An antibody Fv against a DUF5615 domain-containing protein

The starting design was a 227-residue antibody Fv set against a DUF5615 domain-containing protein from Hymenobacteraceae, possibly one domain of a longer chain. All structures and binding outcomes here were computed, and none was measured experimentally.

Target sequence: MKVICDVHIPLRLVTYFNKQGVHAEHVNNLPDKYFTTDKVISEYADKNDLVVITKDIDFRNSYYIKNSPKKLIRICLGNLSTTEIITIINTHILFLIDIYQKFISFYIEVEREKILVLSS

Starting design: VH: QVQLVQSGAEVKKPGASVKVSCKASGYTFTDHWIHWVRQAPGQGLEWIGEFYPGDGDTNYNEKFKSKATMTVDTSTNTAYMELSSLRSEDTAVYYCASAVKLGGGSIISYWGQGTLVTVSS VL: DIQMTQSPSSLSASVGDRVTITCSASSSVSRVYWYQQKPGKAPKLLIYDTSKLQSGVPSRFSGSGSGTDYTFTISSLQPEDIATYYCQQSSPDTVTFGQGTKVEIK

Modelled complex:
Amino acid sequence: MKVICDVHIPLRLVTYFNKQGVHAEHVNNLPDKYFTTDKVISEYADKNDLVVITKDIDFRNSYYIKNSPKKLIRICLGNLSTTEIITIINTHILFLIDIYQKFISFYIEVEREKILVLSS
Amino acid sequence: QVQLVQSGAEVKKPGASVKVSCKASGYTFTDHWIHWVRQAPGQGLEWIGEFYPGDGDTNYNEKFKSKATMTVDTSTNTAYMELSSLRSEDTAVYYCASAVKLGGGSIISYWGQGTLVTVSS
Amino acid sequence: DIQMTQSPSSLSASVGDRVTITCSASSSVSRVYWYQQKPGKAPKLLIYDTSKLQSGVPSRFSGSGSGTDYTFTISSLQPEDIATYYCQQSSPDTVTFGQGTKVEIK
Repeated sequence: MKVICDVHIPLRLVTYFNKQGVHAEHVNNLPDKYFTTDKVISEYADKNDLVVITKDIDFRNSYYIKNSPKKLIRICLGNLSTTEIITIINTHILFLIDIYQKFISFYIEVEREKILVLSS
Repeated sequence: QVQLVQSGAEVKKPGASVKVSCKASGYTFTDHWIHWVRQAPGQGLEWIGEFYPGDGDTNYNEKFKSKATMTVDTSTNTAYMELSSLRSEDTAVYYCASAVKLGGGSIISYWGQGTLVTVSS
Repeated sequence: DIQMTQSPSSLSASVGDRVTITCSASSSVSRVYWYQQKPGKAPKLLIYDTSKLQSGVPSRFSGSGSGTDYTFTISSLQPEDIATYYCQQSSPDTVTFGQGTKVEIK
């Protein structure tokens, strides 16, 4: 599985993914860094088969309206600590990898108590 | 080339502690997980835990959480494992190993030579 | 925790024989890894991600399987293949080894 994390995703989560052998990039590693637009992030992700990891509802709207990004995970965890977010992602990481391998397009919401596959 | 060199054999009495060292070379120490694995005489491999030197993250086999403590010194590229309250059943060869993860799975590619710890009264 | 059970516990075969070792998981796993340990030596990784050969490993070694049932095969047993073989599974925070299979030459 390969991911790109938007500006609002903690860098510790990017490190977590890489430690698990999930290729993870952060938008700050792109030329325009945190000024990179949602459109540019989505186009870059689709070109490189990356899952967009975000908290932002605008990516969800773009997924349904513009069919981009093709692979989207939205973290719907509110004000949880970075450690708590990583714990929840770790519980589900093998399932997320399985979805990535099976589907060319998907939208997933990560909630405190469950993972929701809302489109695939 | 990747190399893991462990400290020498130890003989201990029941109730003592032992600290095994594992010096790594030939790769970036903070980019790989260090695993500890034991093997009692004539027995199979038993996973103790893993340590990520890059950030200090650890995962322990539940069986060993009260027995083993893993640490590292990134200035010397050395991993340590301390075993407390030793018993005769702790007699084993203890291996350190270097691993990377791929898709959440551990690829344990490089192993130290092992350290024999003997616990006898 | 997931248990990994190897079969057989030991076997004896002639040079040139096809040798098959199985590894059965107590619940479904995504992939397994295979190690060779010669007497007095540290384990050596042979196969990762179920079927991929580690660099420098002879092509007579192979692996396959999915779910709970995994297989390791030596297509033509050589004298230097005398060893104990271990399967391994891992989750993101746990590693489990099988109990081992001892392979000997008749």

Residues are numbered sequentially along each chain, without an antibody numbering scheme. HC marks the binder's heavy chain and LC its light chain.

The Fv sat over the end of a target helix bearing K19 and Q20. HC W33 in CDR-H1 and HC Y52 and D55 in CDR-H2 packed around target K19. HC W33 also hydrogen bonded to that lysine's backbone, while HC D55 and D57 formed salt bridges with its amine. In CDR-H3, HC K101 lay against target Q20, the backbone of HC G103 hydrogen bonded to the backbones of target Q20 and G21, and that of HC G104 to the backbone of Q20. From CDR-L3, LC P92 rested on target I93 and L94, a hydrophobic patch on another helix. Each mutant was compared with the parent, meaning the best design up to that point.

The first mutant, HC L102->N/LC S91->G, made the modelled interaction stronger. HC N102 only grazed target Q20 and G21, as the leucine had, and LC G91 brushed target L94 where the serine had made no steady contact. The clearer changes were next door. LC P92 gained a hydrogen bond from its backbone to target Q20 and packing against target N90, and LC D93 now hydrogen bonded to N90. Glycine may have let CDR-L3 settle closer, though the effects of the two mutations could not be separated. Both were kept, and this mutant became the parent.

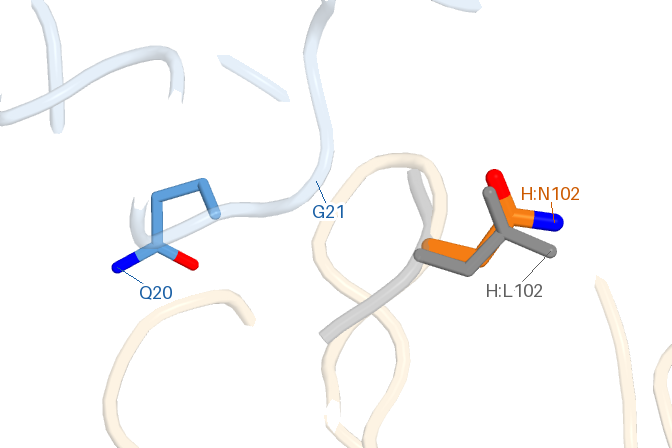
HC L102->N beside target Q20 and G21, with the old side chain gray, the new one orange and target residues blue, as in all the close-ups. Here and below, any dashes link polar atoms that lie close in one sampled model; the text counts only contacts that most of the models share.

With HC D57->Q/HC G104->H, computed binding fell sharply, and the complex could not be modelled with confidence. In the parent, HC D57 had formed a salt bridge with target K19, which neutral glutamine cannot do. HC G104 had bonded backbone to backbone with target Q20, an approach that may leave little room for a histidine ring. Either could have been responsible, and the parent stayed.

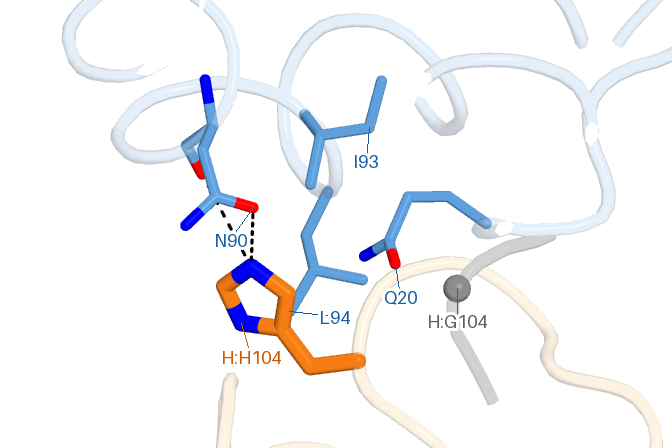
HC G104->H with target Q20, N90, I93 and L94.

HC D55->E/HC K101->L also gave a much weaker modelled interaction, with no dependable placement of the Fv. HC D55 had both packed against target K19 and paired with its charge. Glutamate keeps that charge but carries it one carbon farther out, perhaps too far. Leucine at HC 101 replaced a long, flexible side chain lying along target Q20 with a shorter, branched, nonpolar one. Neither mutation was kept.

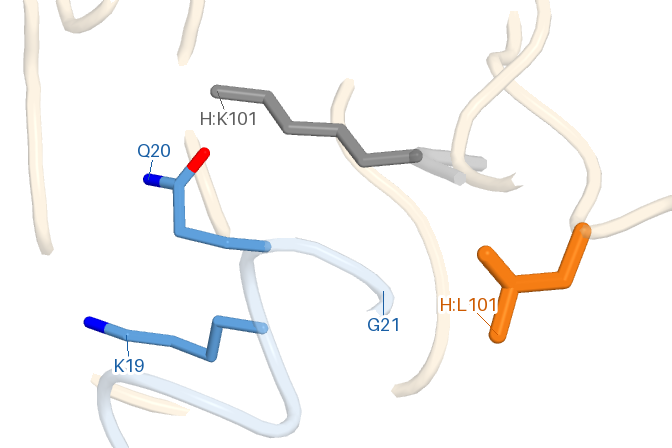
HC K101->L laid onto the parent's pose, with target K19, Q20 and G21.

For HC D57->Q/LC S90->I, computed binding went far down, and the binding mode was uncertain. LC S90 had only brushed target L94, so it had little direct contact to lose, although a bulkier isoleucine might have disturbed CDR-L3. The mutation shared with the second mutant was HC D57->Q, which cast suspicion on the loss of its salt bridge to target K19.

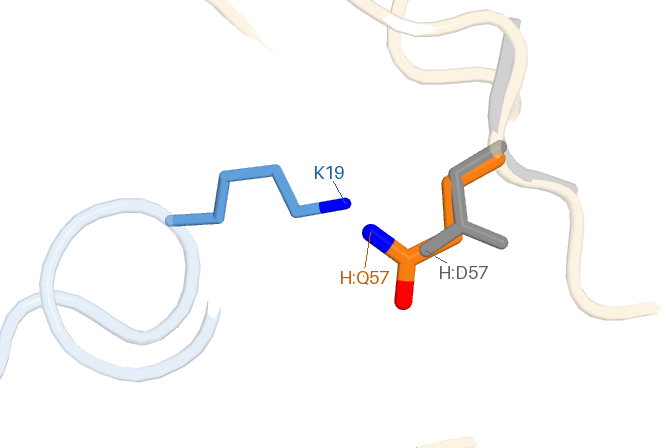
HC D57->Q laid onto the parent's pose, next to target K19.

The modelled interaction weakened greatly with HC W33->M/HC D57->E, and no reliable complex emerged. Both positions had served target K19. Methionine has neither the broad face of HC W33 for packing nor its ring NH for bonding to the lysine's backbone. Keeping a negative charge at HC 57 was not enough in this pair, but with the tryptophan gone too, glutamate could not be judged alone.

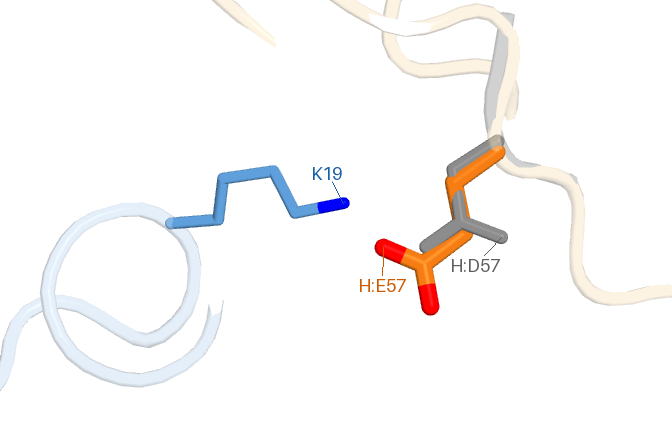
HC D57->E laid onto the parent's pose, with target K19.

HC Y52->G/HC K101->R brought a steep drop in computed binding and left the Fv's position in doubt. Glycine removed the aromatic ring that had lain against target K19, presumably opening one wall of its pocket. Arginine preserved the positive charge of HC 101 but put a wider group where lysine had packed against target Q20. The missing ring seemed the likelier cause, though this remained an inference.

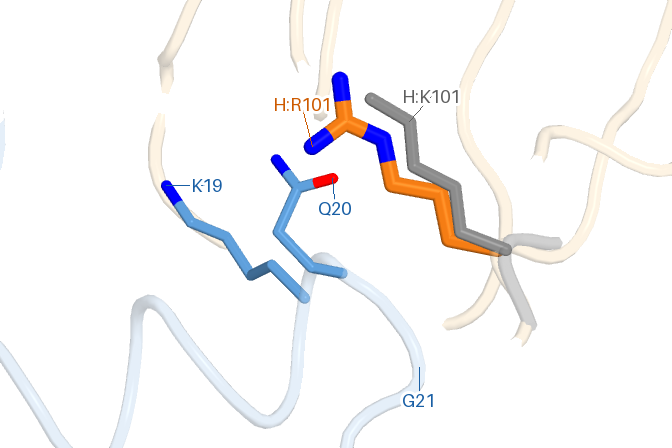
HC K101->R laid onto the parent's pose, near target K19, Q20 and G21.

LC R31->N/LC G91->L left computed binding about level. LC R31, in CDR-L1, had just reached target I97 and Q101, and asparagine made no steady contact. LC L91 brushed target L94 as glycine had. The contacts that LC P92 and D93 had gained with target Q20 and N90 disappeared. This fitted the idea that glycine at LC 91 allowed them, but their loss at no clear cost suggested they were dispensable. The parent was retained.

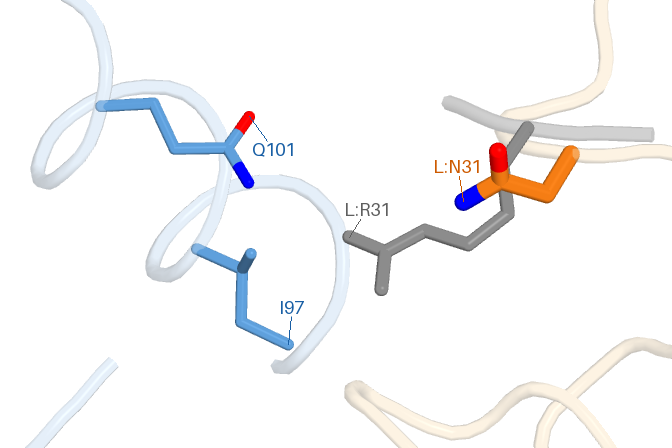
LC R31->N with target I97 and Q101.

Computed binding was far lower for HC G104->L/LC P92->N, which had no trustworthy pose. Leucine added bulk where the HC G104 backbone had met target Q20. LC P92 had bonded through its backbone to Q20 and packed against target N90, I93 and L94, and a polar asparagine is a poor chemical match for the last two. Both mutations were plausible causes, and both were dropped.

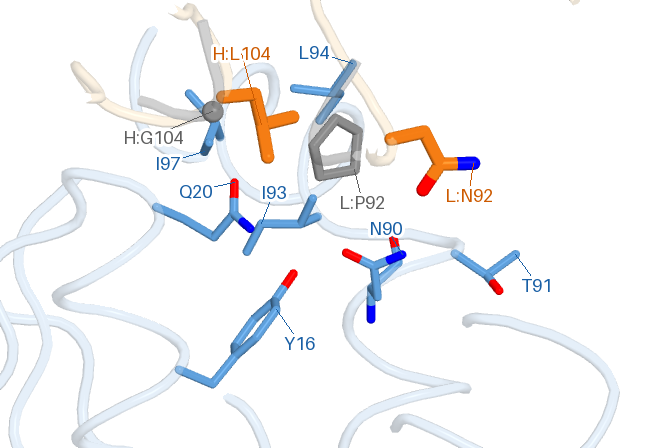
LC P92->N and HC G104->L laid onto the parent's pose, with target Y16, Q20, N90, T91, I93, L94 and I97.

With HC G103->N/LC Q54->E, the modelled interaction got stronger. HC N103 preserved the backbone hydrogen bonds that glycine had made with target Q20 and G21. It also hydrogen bonded to the backbone of target M1 and packed against target I97. Asparagine can adopt many of the backbone shapes open to glycine, which may be why it added contacts without spoiling the loop. LC 54, in CDR-L2, had no steady contact before or after, so the contacts pointed to HC N103 without isolating it. Both mutations went into the new parent.

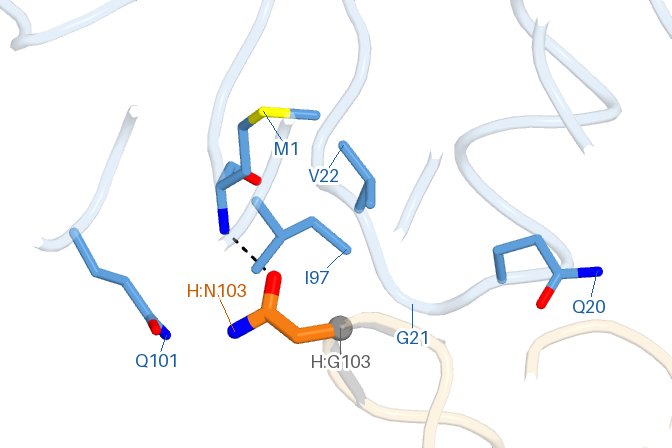
HC G103->N with target M1, Q20, G21, V22, I97 and Q101.

HC D57->N/HC N103->E/HC G104->D cut computed binding severely, and the Fv could not be placed with any assurance. Asparagine at HC 57 kept the size of aspartate but lost the charge that paired with target K19. The other mutations put adjacent acids where CDR-H3 had bonded to the backbone of target M1, Q20 and G21. Carboxylates cannot donate hydrogen bonds to backbone carbonyls and are costly to bury, so any of the three might have hurt.

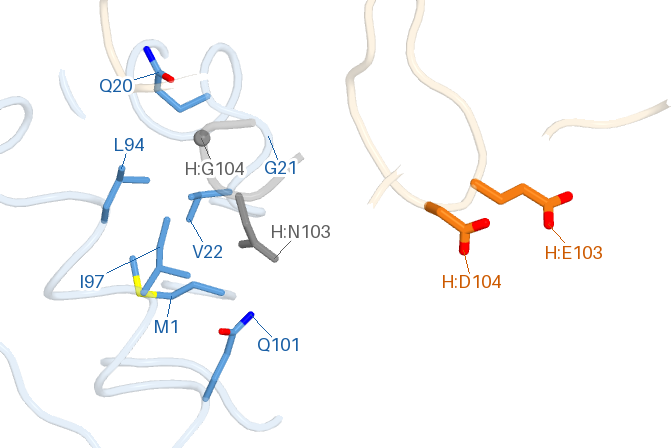
HC N103->E and HC G104->D laid onto the parent's pose, with target M1, Q20, G21, V22, L94, I97 and Q101.

A much weaker modelled interaction followed LC S90->R/LC P92->G, and the Fv shifted on the target. LC 90 made no steady contact as serine or arginine. LC G92 merely grazed target N90, giving up the proline's packing on I93 and L94 and its hydrogen bond to Q20. LC D93 lost its bond to target N90, HC N103 its backbone bond to target G21, and HC D55 its packing on target K19. Uncovering the hydrophobic patch may have loosened the whole interface, though the arginine could have contributed. The parent stood.

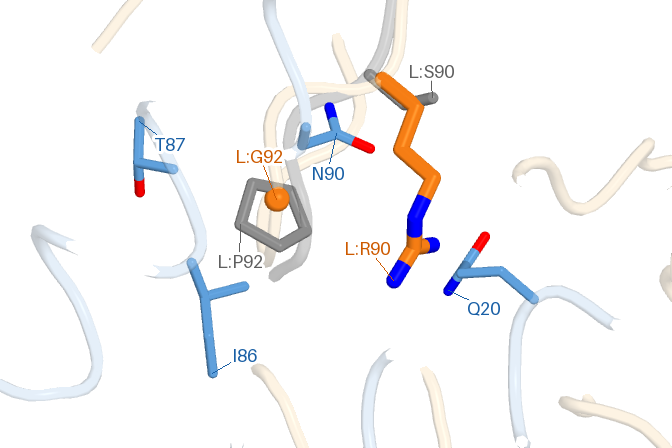
LC P92->G and LC S90->R with target Q20, I86, T87 and N90, the parent laid onto the mutant's pose.

In HC N102->L/HC N103->P/LC G91->S, computed binding dropped a long way, with no reliable pose. Two of the mutations restored starting residues at positions that only lightly touched the target, undoing the first mutant. Proline at HC 103 lacks both a backbone NH and a side-chain amide, and it restricts the loop's shape. It probably could not reproduce the asparagine's bonding to target M1, Q20 and G21.

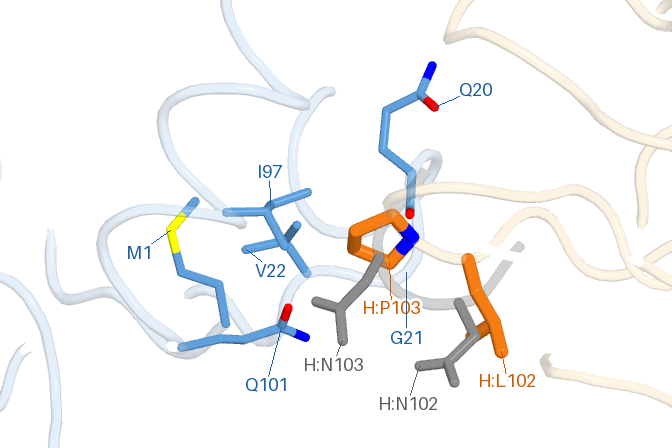
HC N103->P and HC N102->L laid onto the parent's pose, with target M1, Q20, G21, V22, I97 and Q101.

HC N102->L/HC N103->V likewise weakened the modelled interaction greatly and gave no credible complex. Valine retains a backbone NH, but its side chain cannot hydrogen bond to target M1, and its branching may resist the loop shape that glycine and asparagine allowed. Because HC N102->L was again present, the drop could not be assigned to HC 103 alone.

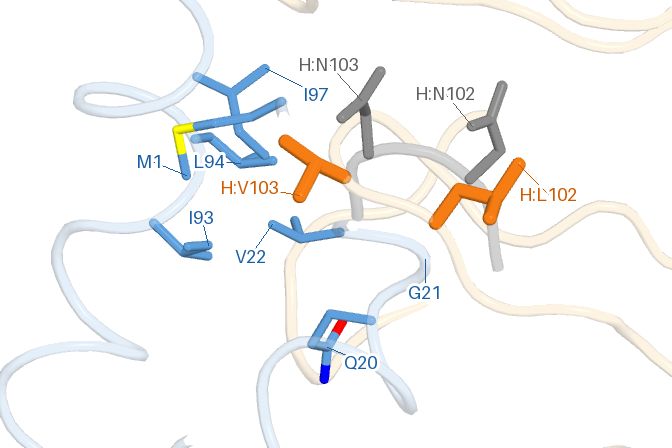
HC N103->V and HC N102->L laid onto the parent's pose, with target M1, Q20, G21, V22, I93, L94 and I97.

Computed binding went up with HC S109->T/LC K52->N/LC P92->L. Neither HC 109 nor LC 52 made steady target contact, before or after. LC L92 packed against target Q20, I93 and L94, giving up the proline's backbone bond to Q20 and its contact with N90. HC K101 gained a hydrogen bond to target Q20. Meanwhile HC D55 lost its packing on target K19, HC N103 its backbone bond to Q20, and LC D93 its bond to N90. Leucine may have covered the hydrophobic patch well enough to outweigh these losses, but indirect effects of the other mutations remained possible. All three were carried into the new parent.

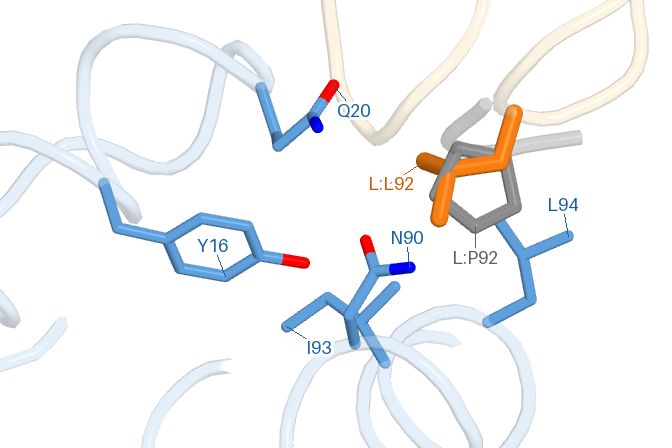
LC P92->L with target Y16, Q20, N90, I93 and L94.

HC N102->Q/HC N103->F made the modelled interaction far weaker. HC Q102 lost the asparagine's light touch on target Q20 and G21. HC F103 packed against target I97 and Q101, but the hydrogen bonds to target M1 and G21 vanished, as did the backbone bond from HC G104 to Q20. The large ring seemed to draw CDR-H3 away from the target backbone, and its packing did not compensate.

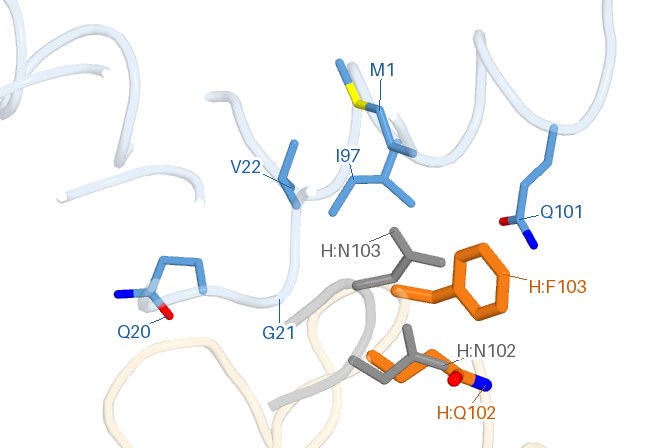
HC N103->F and HC N102->Q with target M1, Q20, G21, V22, I97 and Q101.

With HC N103->F/LC L92->P/LC T94->P, computed binding fell heavily and the pose was unreliable. Phenylalanine again displaced the asparagine that had bonded to target M1 and G21. LC 92 gave up the leucine's packing on target Q20, I93 and L94, although earlier parents had tolerated proline there. LC T94 had made no steady contact, but another proline could have reshaped CDR-L3. The recurrence of HC N103->F made it a leading suspect, and the parent stayed.

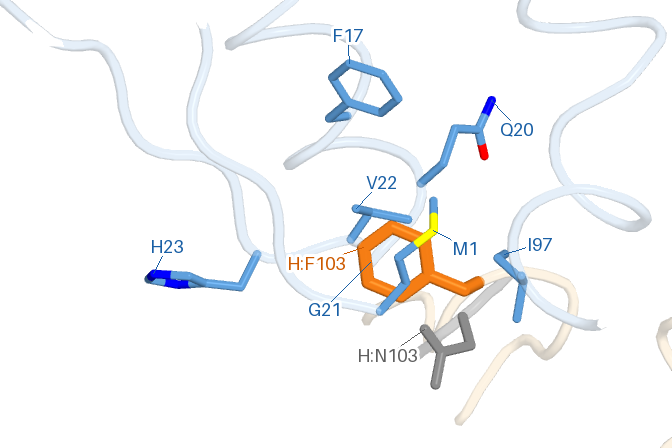
HC N103->F laid onto the parent's pose, with target M1, F17, Q20, G21, V22, H23 and I97.

The best design was therefore the parent that arose from HC S109->T/LC K52->N/LC P92->L. Relative to the start it carried HC L102->N/G103->N/S109->T and LC K52->N/Q54->E/S91->G/P92->L. Its computed binding was far higher than the starting design's, and its interface was predicted with confidence.

Final design: VH: QVQLVQSGAEVKKPGASVKVSCKASGYTFTDHWIHWVRQAPGQGLEWIGEFYPGDGDTNYNEKFKSKATMTVDTSTNTAYMELSSLRSEDTAVYYCASAVKNNGGSIITYWGQGTLVTVSS VL: DIQMTQSPSSLSASVGDRVTITCSASSSVSRVYWYQQKPGKAPKLLIYDTSNLESGVPSRFSGSGSGTDYTFTISSLQPEDIATYYCQQSGLDTVTFGQGTKVEIK

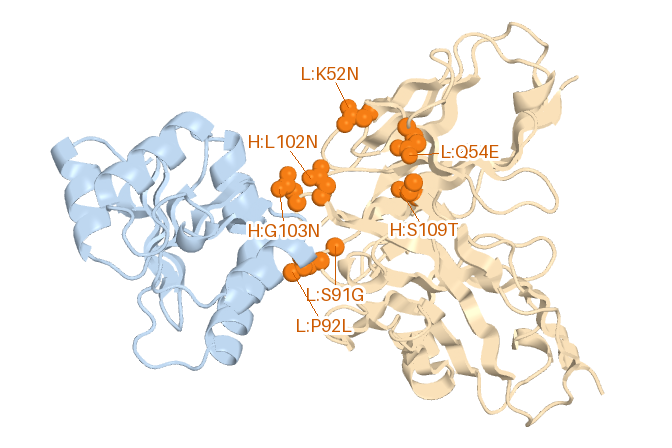
The whole final complex, with the target pale blue, the binder pale orange and the side chains that differ from the start as orange spheres.

The predictions favored a binder that enclosed target K19 with aromatic rings at HC W33 and Y52 and short acids at HC D55 and D57. Along target Q20 and the backbone of G21 and M1, they favored lysine at HC 101, a compact hydrogen-bonding asparagine at HC 103 and glycine at HC 104. Over target I93 and L94 they favored a nonpolar side chain at LC 92, with leucine in the best design, while contacts with target N90 appeared optional. Since every mutant combined mutations, the cautions were inferences too. The predictions argued against neutralizing or lengthening the acids, removing the rings around K19, adding a side chain at HC 104, placing proline or a branched, aromatic or acidic residue at HC 103, and leaving the hydrophobic patch to glycine or a polar residue.